# Changes to a nanobody against ribonuclease P protein component

The target was the ribonuclease P protein component from Hyphomicrobiales.

Target sequence: MRRLKKRAQFLRAARGTRVARRGFVLQAVAVADPAPGVGYTVTKKVGNAPQRNRIKRRLREAVRACAGGFSGNHDYVLIGRRESLEQPFEALTGDLAKALGRIHGQPGGQGKQPARQRQAALRRSGDDV

Starting nanobody, numbered sequentially: QLQLQESGPGLVKPSETLSLTCTVSGGSIDPDFYPWGWIRQPPGKGLEWIGHIGFLGVTNYNPSLENRVTISVDTSKNQFSLKLSSVTAADTAVYYCARVEYYYAGGPKVDIDYRGQGTLVTVSS

The predicted pose of the binder on its target:
């Protein structure tokens, strides 16, 4: 997988599809490159430099374990959250696999996963919900 | 528990700017982890997504409104805002501020996990 390094790549992914989990936010955007690209960021408010580096290492290892779920023609960004520092690794990889499944499944294919306080679904640009 | 409260004028004249503020309590605005945004419900119609602001300050706006909309955040006050310029009677609606849980860029759907009670804004002479 390609490693995302340029700020413009992170800005483009921030306009893409987004799903939050306990230990990270996963963003995805369609791109022309046939190989999947993955970037990592952990903001300073999450922790000190050693803590942020550990979160990034744990996220990189989780991505490696879930490599088959990453699609070509996409860039992904993982935004690390503090909970990924202490979250069991199998929970982290399970959350990542589910997040990838939600991004690459149908928009209405939510299954039995309840939102905490779900509001009415809204259309972004048209008459389809 | 997280609470969102809209504030702003309930009456706006045509061609002027509608300006609303959402004050968040019981938790912090953190656009790095959740987008924060606005929806509205015109009289007798369904909910319409206006837009949201999220990671790196990136905004996503409803294309039908995007040339008139500005959403911004002030983390020091734990507030975010909506400005909608050049309003007409068609902009009369109940406006809600919200936290976004899921957003699909290519699809029709925005899932919201918290919203305010709503504030009616009437556009009239």
């Amino acid at each position: 997988m390609r490693r995302l390094k340029k700020r413009a790549q992170f800005l483009r992914a921030a306009r893409g599809t987004r799903v939050a989990r306990r230990g990270f936010v996963l963003q995805a955007v369609a791109v022309a490159d046939p190989a999947p690209g993955v970037g990592y960021t952990v903001t300073k408010k999450v922790g000190n430099a050693p803590q942020r580096n550990r979160i990034k290492r744990r996220l990189r290892e989780a991505v490696r374990a879930c490599a088959g779920g990453f699609s070509g023609n996409h860039d992904y960004v993982l935004i690390g959250r503090r909970e990924s520092l202490e979250q069991p690794f199998e929970a982290l990889t399970g959350d990542l696999a589910k997040a990838l499944g939600r991004i690459h499944g149908q928009p209405g294919g939510q299954g039995k996963q309840p939102a905490r306080q779900r509001q009415a679904a809204l259309r972004r640009s048209g008459d389809d919900v | 528990q997280l609470q969102l409260q809209e504030s702003g004028p309930g009456l706006v004249k045509p061609s002027e700017t509608l300006s609303l503020t959402c004050t968040v309590s019981g938790g912090s605005i953190d656009p790095d982890f959740y987008p924060w945004g606005w929806i509205r419900q015109p009289p007798g119609k369904g909910l319409e997504w206006i837009g949201h602001i999220g990671f790196l300050g990136v905004t996503n706006y409803n294309p039908s409104l995007e040339n008139r909309v500005t959403i911004s955040v002030d983390t020091s006050k734990n507030q975010f805002s909506l400005k909608l310029s050049s309003v007409t009677a068609a902009d009369t609606a109940v406006y809600y501020c919200a936290r976004v849980e899921y957003y699909y860029a290519g699809g029709p759907k925005v899932d919201i996990d918290y919203r305010g009670q709503g504030t009616l804004v009437t556009v009239s002479s």

All structures and binding effects described here were computed rather than measured.

## F55→I and L56→K

With F55→I and L56→K in CDR2, the predicted association with the target deteriorated. In the starting design, the first baseline, F55 lay against target A14, T41 and I79, and L56 against target F10 and L11. The mutant could not be placed reliably. A smaller side chain and a new charge may both have suited this largely nonpolar patch poorly, but their effects were not separated.

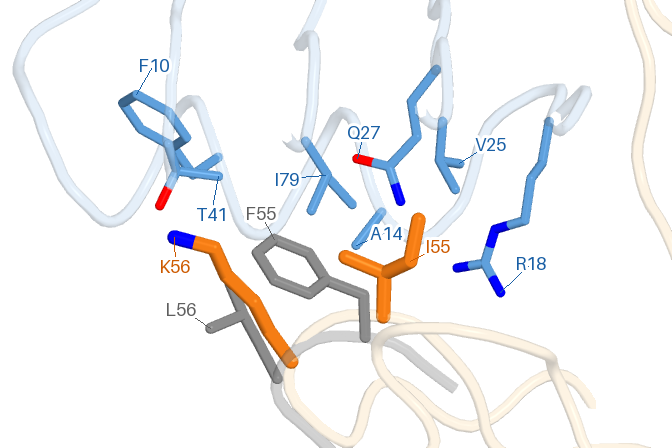
F55→I and L56→K overlaid on the baseline pose, with old side chains gray, new ones orange and target residues, including F10, A14, T41 and I79, blue. In every panel, a dashed line is a polar contact in that particular model; the text follows the consensus of the predictions, so the two can differ.

## V58→W

V58→W appeared to leave predicted affinity lower. This CDR2 valine rested against the helical target residues A14 and R15, and no dependable pose emerged with tryptophan. The indole was perhaps too bulky to sit so close to the helix.

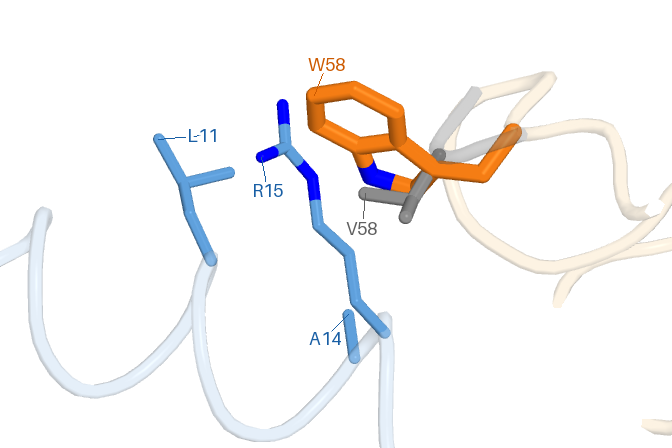
V58→W with target L11, A14 and R15.

## P35→V

The P35→V mutant gave a predicted loss of affinity. P35 in CDR1 contacted target R18, whereas the mutant's placement was uncertain. Valine branches next to the backbone, a shape that may have fitted this site poorly.

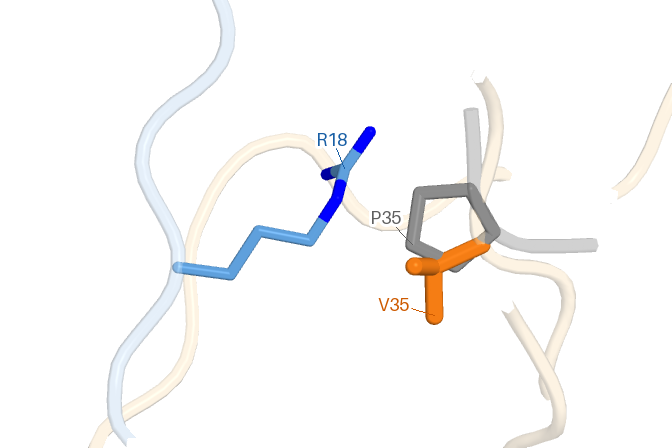
P35→V with target R18.

## D30→G and Y102→E

Introducing D30→G and Y102→E produced looser modelled binding. D30 in CDR1 had formed a salt bridge with target K45, and Y102 in CDR3 had touched target T17, R18, V19 and R102. The mutant had no reliable pose. Removing the first charge or adding the second could each have been responsible.

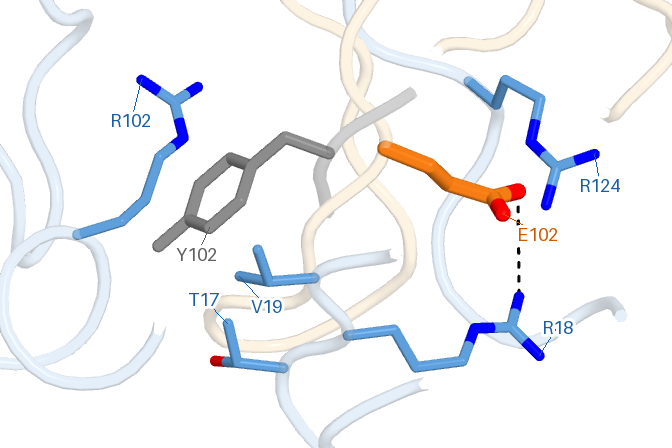
Y102→E with target T17, R18, V19 and R102.

## K109→D

With K109→D in CDR3, the computed association weakened. The lysine only grazed target G108, A121 and L122, yet the mutant could not be positioned with confidence. Such marginal contacts did not explain the cost of reversing the charge.

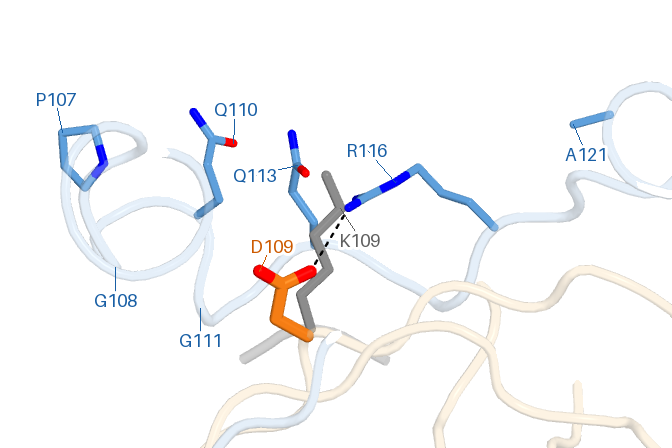
K109→D with target residues including G108, R116 and A121.

## D32→S and G54→P

Together, D32→S and G54→P seemed to lower the expected affinity. D32 in CDR1 had paired with target K45 in a salt bridge that serine cannot form, while G54 in CDR2 had no consistent target contact. The mutant's binding mode was unresolved. The missing charge, or strain from proline in the backbone, might have accounted for the result.

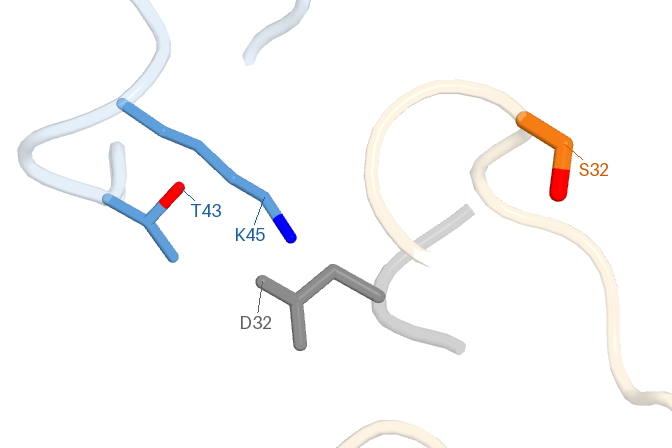
D32→S overlaid on the baseline pose, with target T43 and K45.

## A105→L

The A105→L mutant showed a predicted drop in affinity. A105 in CDR3 sat against target G16 and hydrogen-bonded through its backbone to target T17. No convincing complex was obtained with leucine, suggesting that this close approach left little room for a larger side chain.

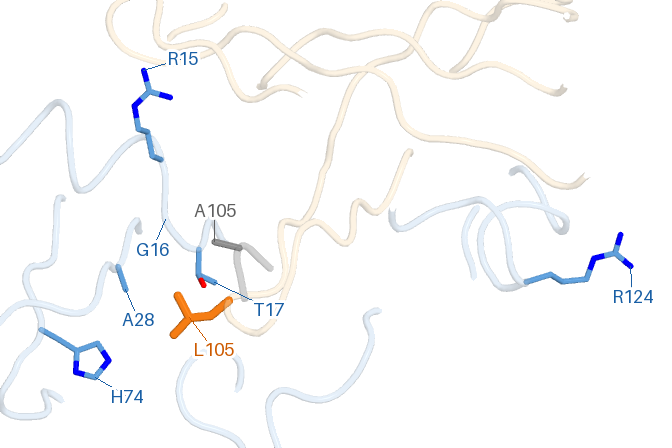
A105→L with target R15, G16 and T17.

## L56→Y

When L56→Y was introduced, predicted binding loosened. The leucine had nestled against target F10 and L11, and the mutant lacked a well-defined pose. This helical surface may have preferred a compact aliphatic group to a longer ring with a polar tip.

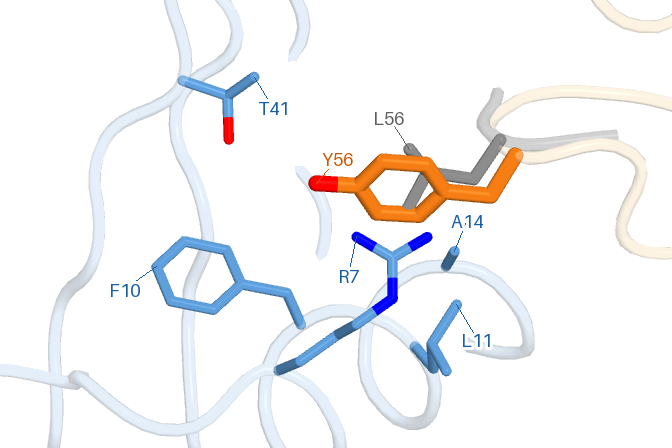
L56→Y with target R7, F10 and L11.

## Y102→R and D113→G

With Y102→R and D113→G in CDR3, the modelled association deteriorated, and the starting design remained the baseline. The tyrosine's neighbours included target R18 and R102, which might have repelled another arginine. Binder D113 had no persistent target contact, although glycine there could have loosened the loop. With no trustworthy pose, both explanations stayed tentative.

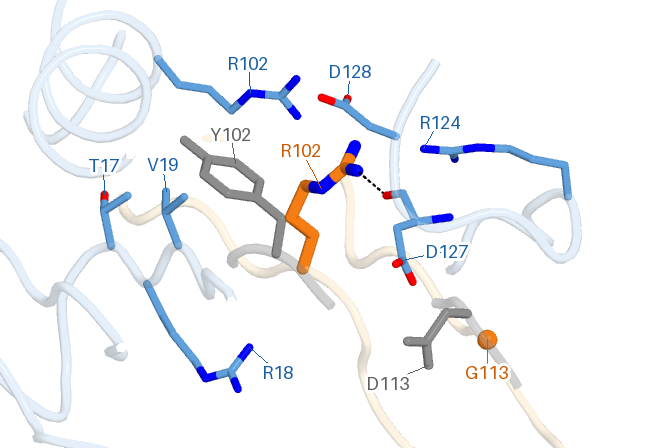
Y102→R and D113→G with target T17, R18, V19 and R102.

## Y102→G and Y104→T

Y102→G and Y104→T appeared to leave predicted affinity higher, and this mutant became the baseline. Binder Y102 had lain against target T17, R18, V19 and R102, and binder Y104 against target T17 and P107. The new glycine merely brushed target R18, and the threonine target G16 and T17.

The pose shifted. Binder F33 exchanged contact with target V25 for T43, binder V58 reached target L11, and binder D32 lost its packing and salt bridge with target K45. Removing bulk from CDR3 without adding charge may have let the nanobody settle differently, though neither change was tested alone.

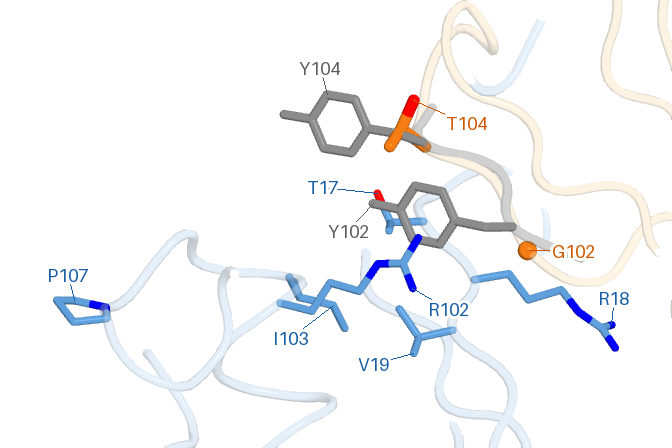
Y102→G and Y104→T with target T17, R18, V19, R102 and P107.

## V110→L

The V110→L mutant gave a large predicted gain in affinity and became the baseline. In the starting design, this CDR3 position had shared a backbone hydrogen bond with target L122, but by this stage neither valine nor leucine held a steady target contact. The pose shifted again. Direct contacts did not explain the gain, which may have arisen through the loop's conformation.

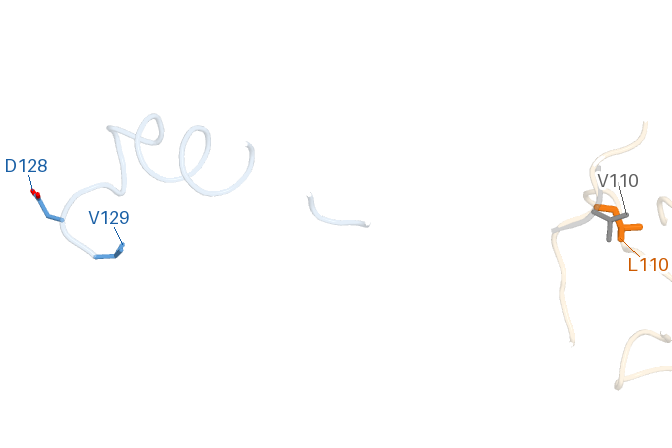
V110→L with target D128 and V129.

## L56→E and A105→L

Introducing L56→E and A105→L led to much looser predicted binding. In the baseline, L56 met target F10 and L11, while A105 touched target G16 and made backbone hydrogen bonds to it and to target T17. The mutant could not be placed reliably. Glutamate probably suited the hydrophobic patch poorly, and A105→L had already been unfavourable alone, but their shares of this loss were unknown.

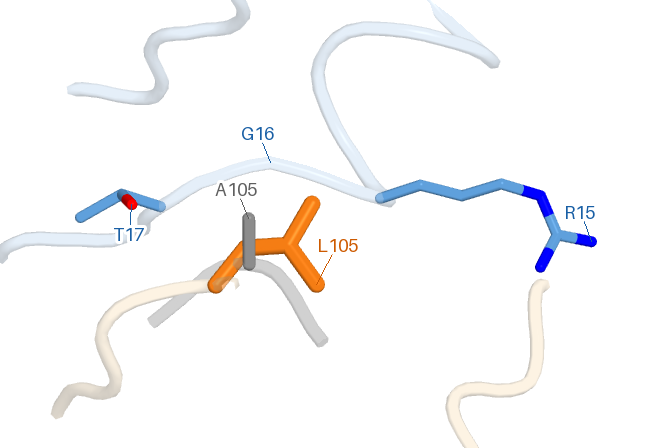
A105→L overlaid on the baseline pose, with target R15, G16 and T17.

## P31→L and P35→L

With P31→L and P35→L in CDR1, the predicted association improved, and both changes entered the baseline. Position 31 had no stable target contact before or after, and L35 lay against target R18 as the proline had.

In the shifted pose, binder D32 gained a hydrogen bond to target T43 and packing against target T43 and K45. Hydrogen bonds from binder N60 and Y103 to the backbone of target A14 were lost, as was one from the backbone of binder E101 to target R18. The leucines may have reshaped CDR1 favourably, although neither could be credited alone. Given the result for P35→V, simply removing that proline was unlikely to suffice.

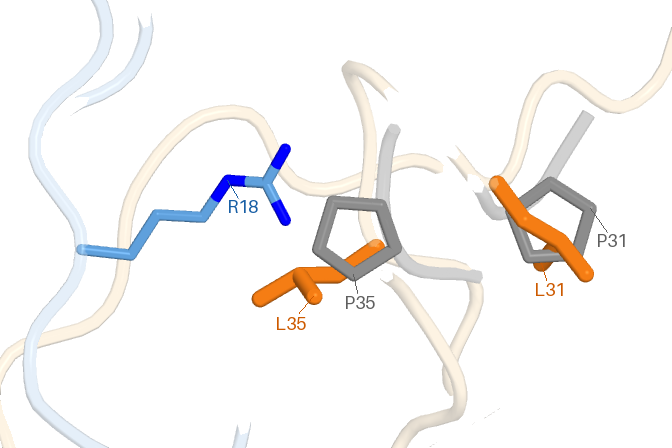
P31→L and P35→L with target R18, the earlier binder overlaid on the new pose.

## Y103→N

Y103→N in CDR3 seemed to leave computed affinity lower. The tyrosine had rested on target G16 and shared a backbone hydrogen bond with target R18. Asparagine kept that bond, also bonded to the same residue's backbone through its side chain, and contacted target T17 instead of G16. The pose moved, and binder A105 lost its backbone hydrogen bond to target T17. These losses apparently outweighed the new polar contact.

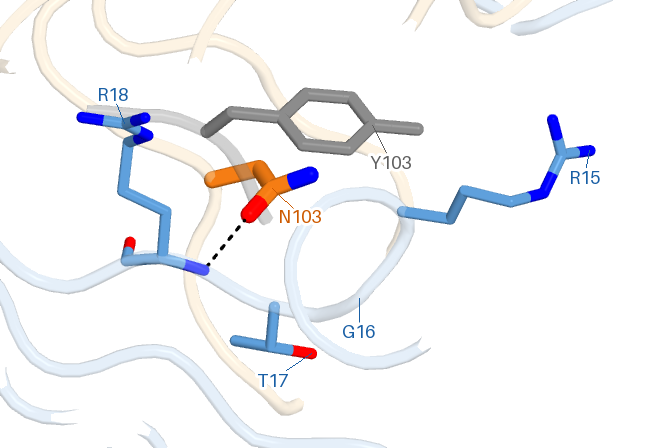
Y103→N with target R15, G16, T17 and R18.

## F55→W and Y103→Q

The mutant carrying F55→W and Y103→Q showed a large predicted loss of affinity. W55 retained contact with target A14, T41 and I79 and also reached target F10, Q27 and V77. Q103 kept the backbone bond with target R18 but no longer touched target G16.

As the pose shifted, binder E101 regained its backbone bond to target R18 and binder A105 met target G16, while binder N60 lost its hydrogen bond to the backbone of target R15. Broader contact thus did not ensure tighter predicted binding. The indole may have displaced CDR2, or the missing tyrosine ring may have mattered.

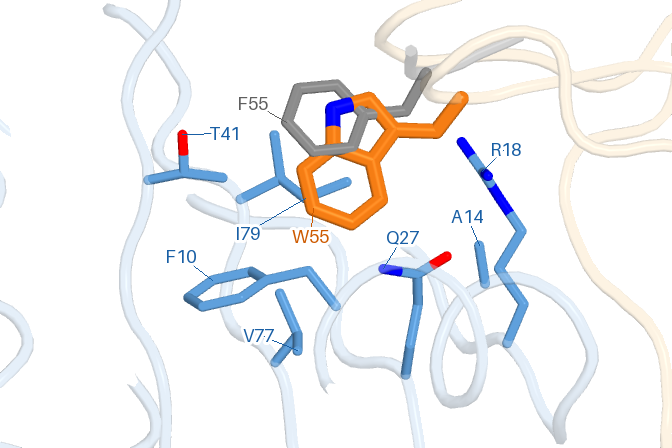
F55→W with target F10, A14, Q27, T41, V77 and I79.

## P31→L, P35→L, Y102→G, Y104→T and V110→L combined

The best design carried these five changes. Its interface was modelled with confidence, and its predicted binding was far better than that of the starting nanobody.

Final sequence: QLQLQESGPGLVKPSETLSLTCTVSGGSIDLDFYLWGWIRQPPGKGLEWIGHIGFLGVTNYNPSLENRVTISVDTSKNQFSLKLSSVTAADTAVYYCARVEGYTAGGPKLDIDYRGQGTLVTVSS

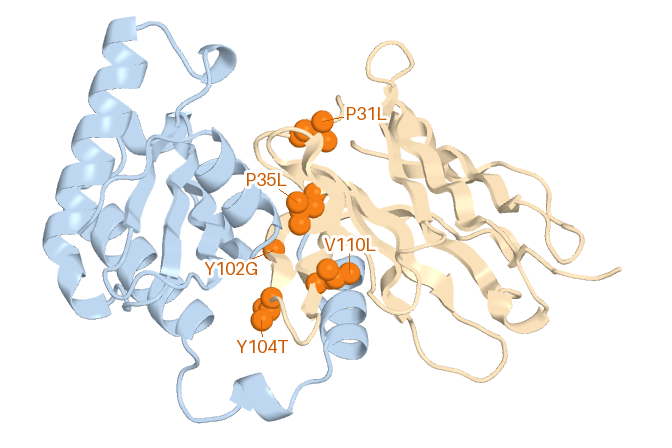
The final complex, with the target pale blue, the binder pale orange and side chains that differ from the start as orange spheres.

The predictions favoured a hydrophobic CDR2 of moderate size, with F55 against target A14, T41 and I79, L56 against target F10 and L11, and V58 against target L11, A14 and R15. In CDR1, the favoured design paired acidic D30 and D32 with target K45, set aromatic F33 against a surface including target V46 and I79, and carried leucines at 31 and 35.

In CDR3, the predictions favoured tyrosine at 103 and a small residue at 105, whose backbones bonded to target R18 and T17, respectively, while binder D111 formed a salt bridge with target R102. They also preferred the small, uncharged pair G102 and T104, and especially leucine at 110, despite little direct contact.

Changes disfavoured on their own were larger side chains at binder positions 56, 58 and 105, valine at 35, asparagine at 103 and aspartate at 109. Charge at 56 or 102, replacement of F55 and removal of either CDR1 acid also appeared best avoided, although that evidence came only from paired changes.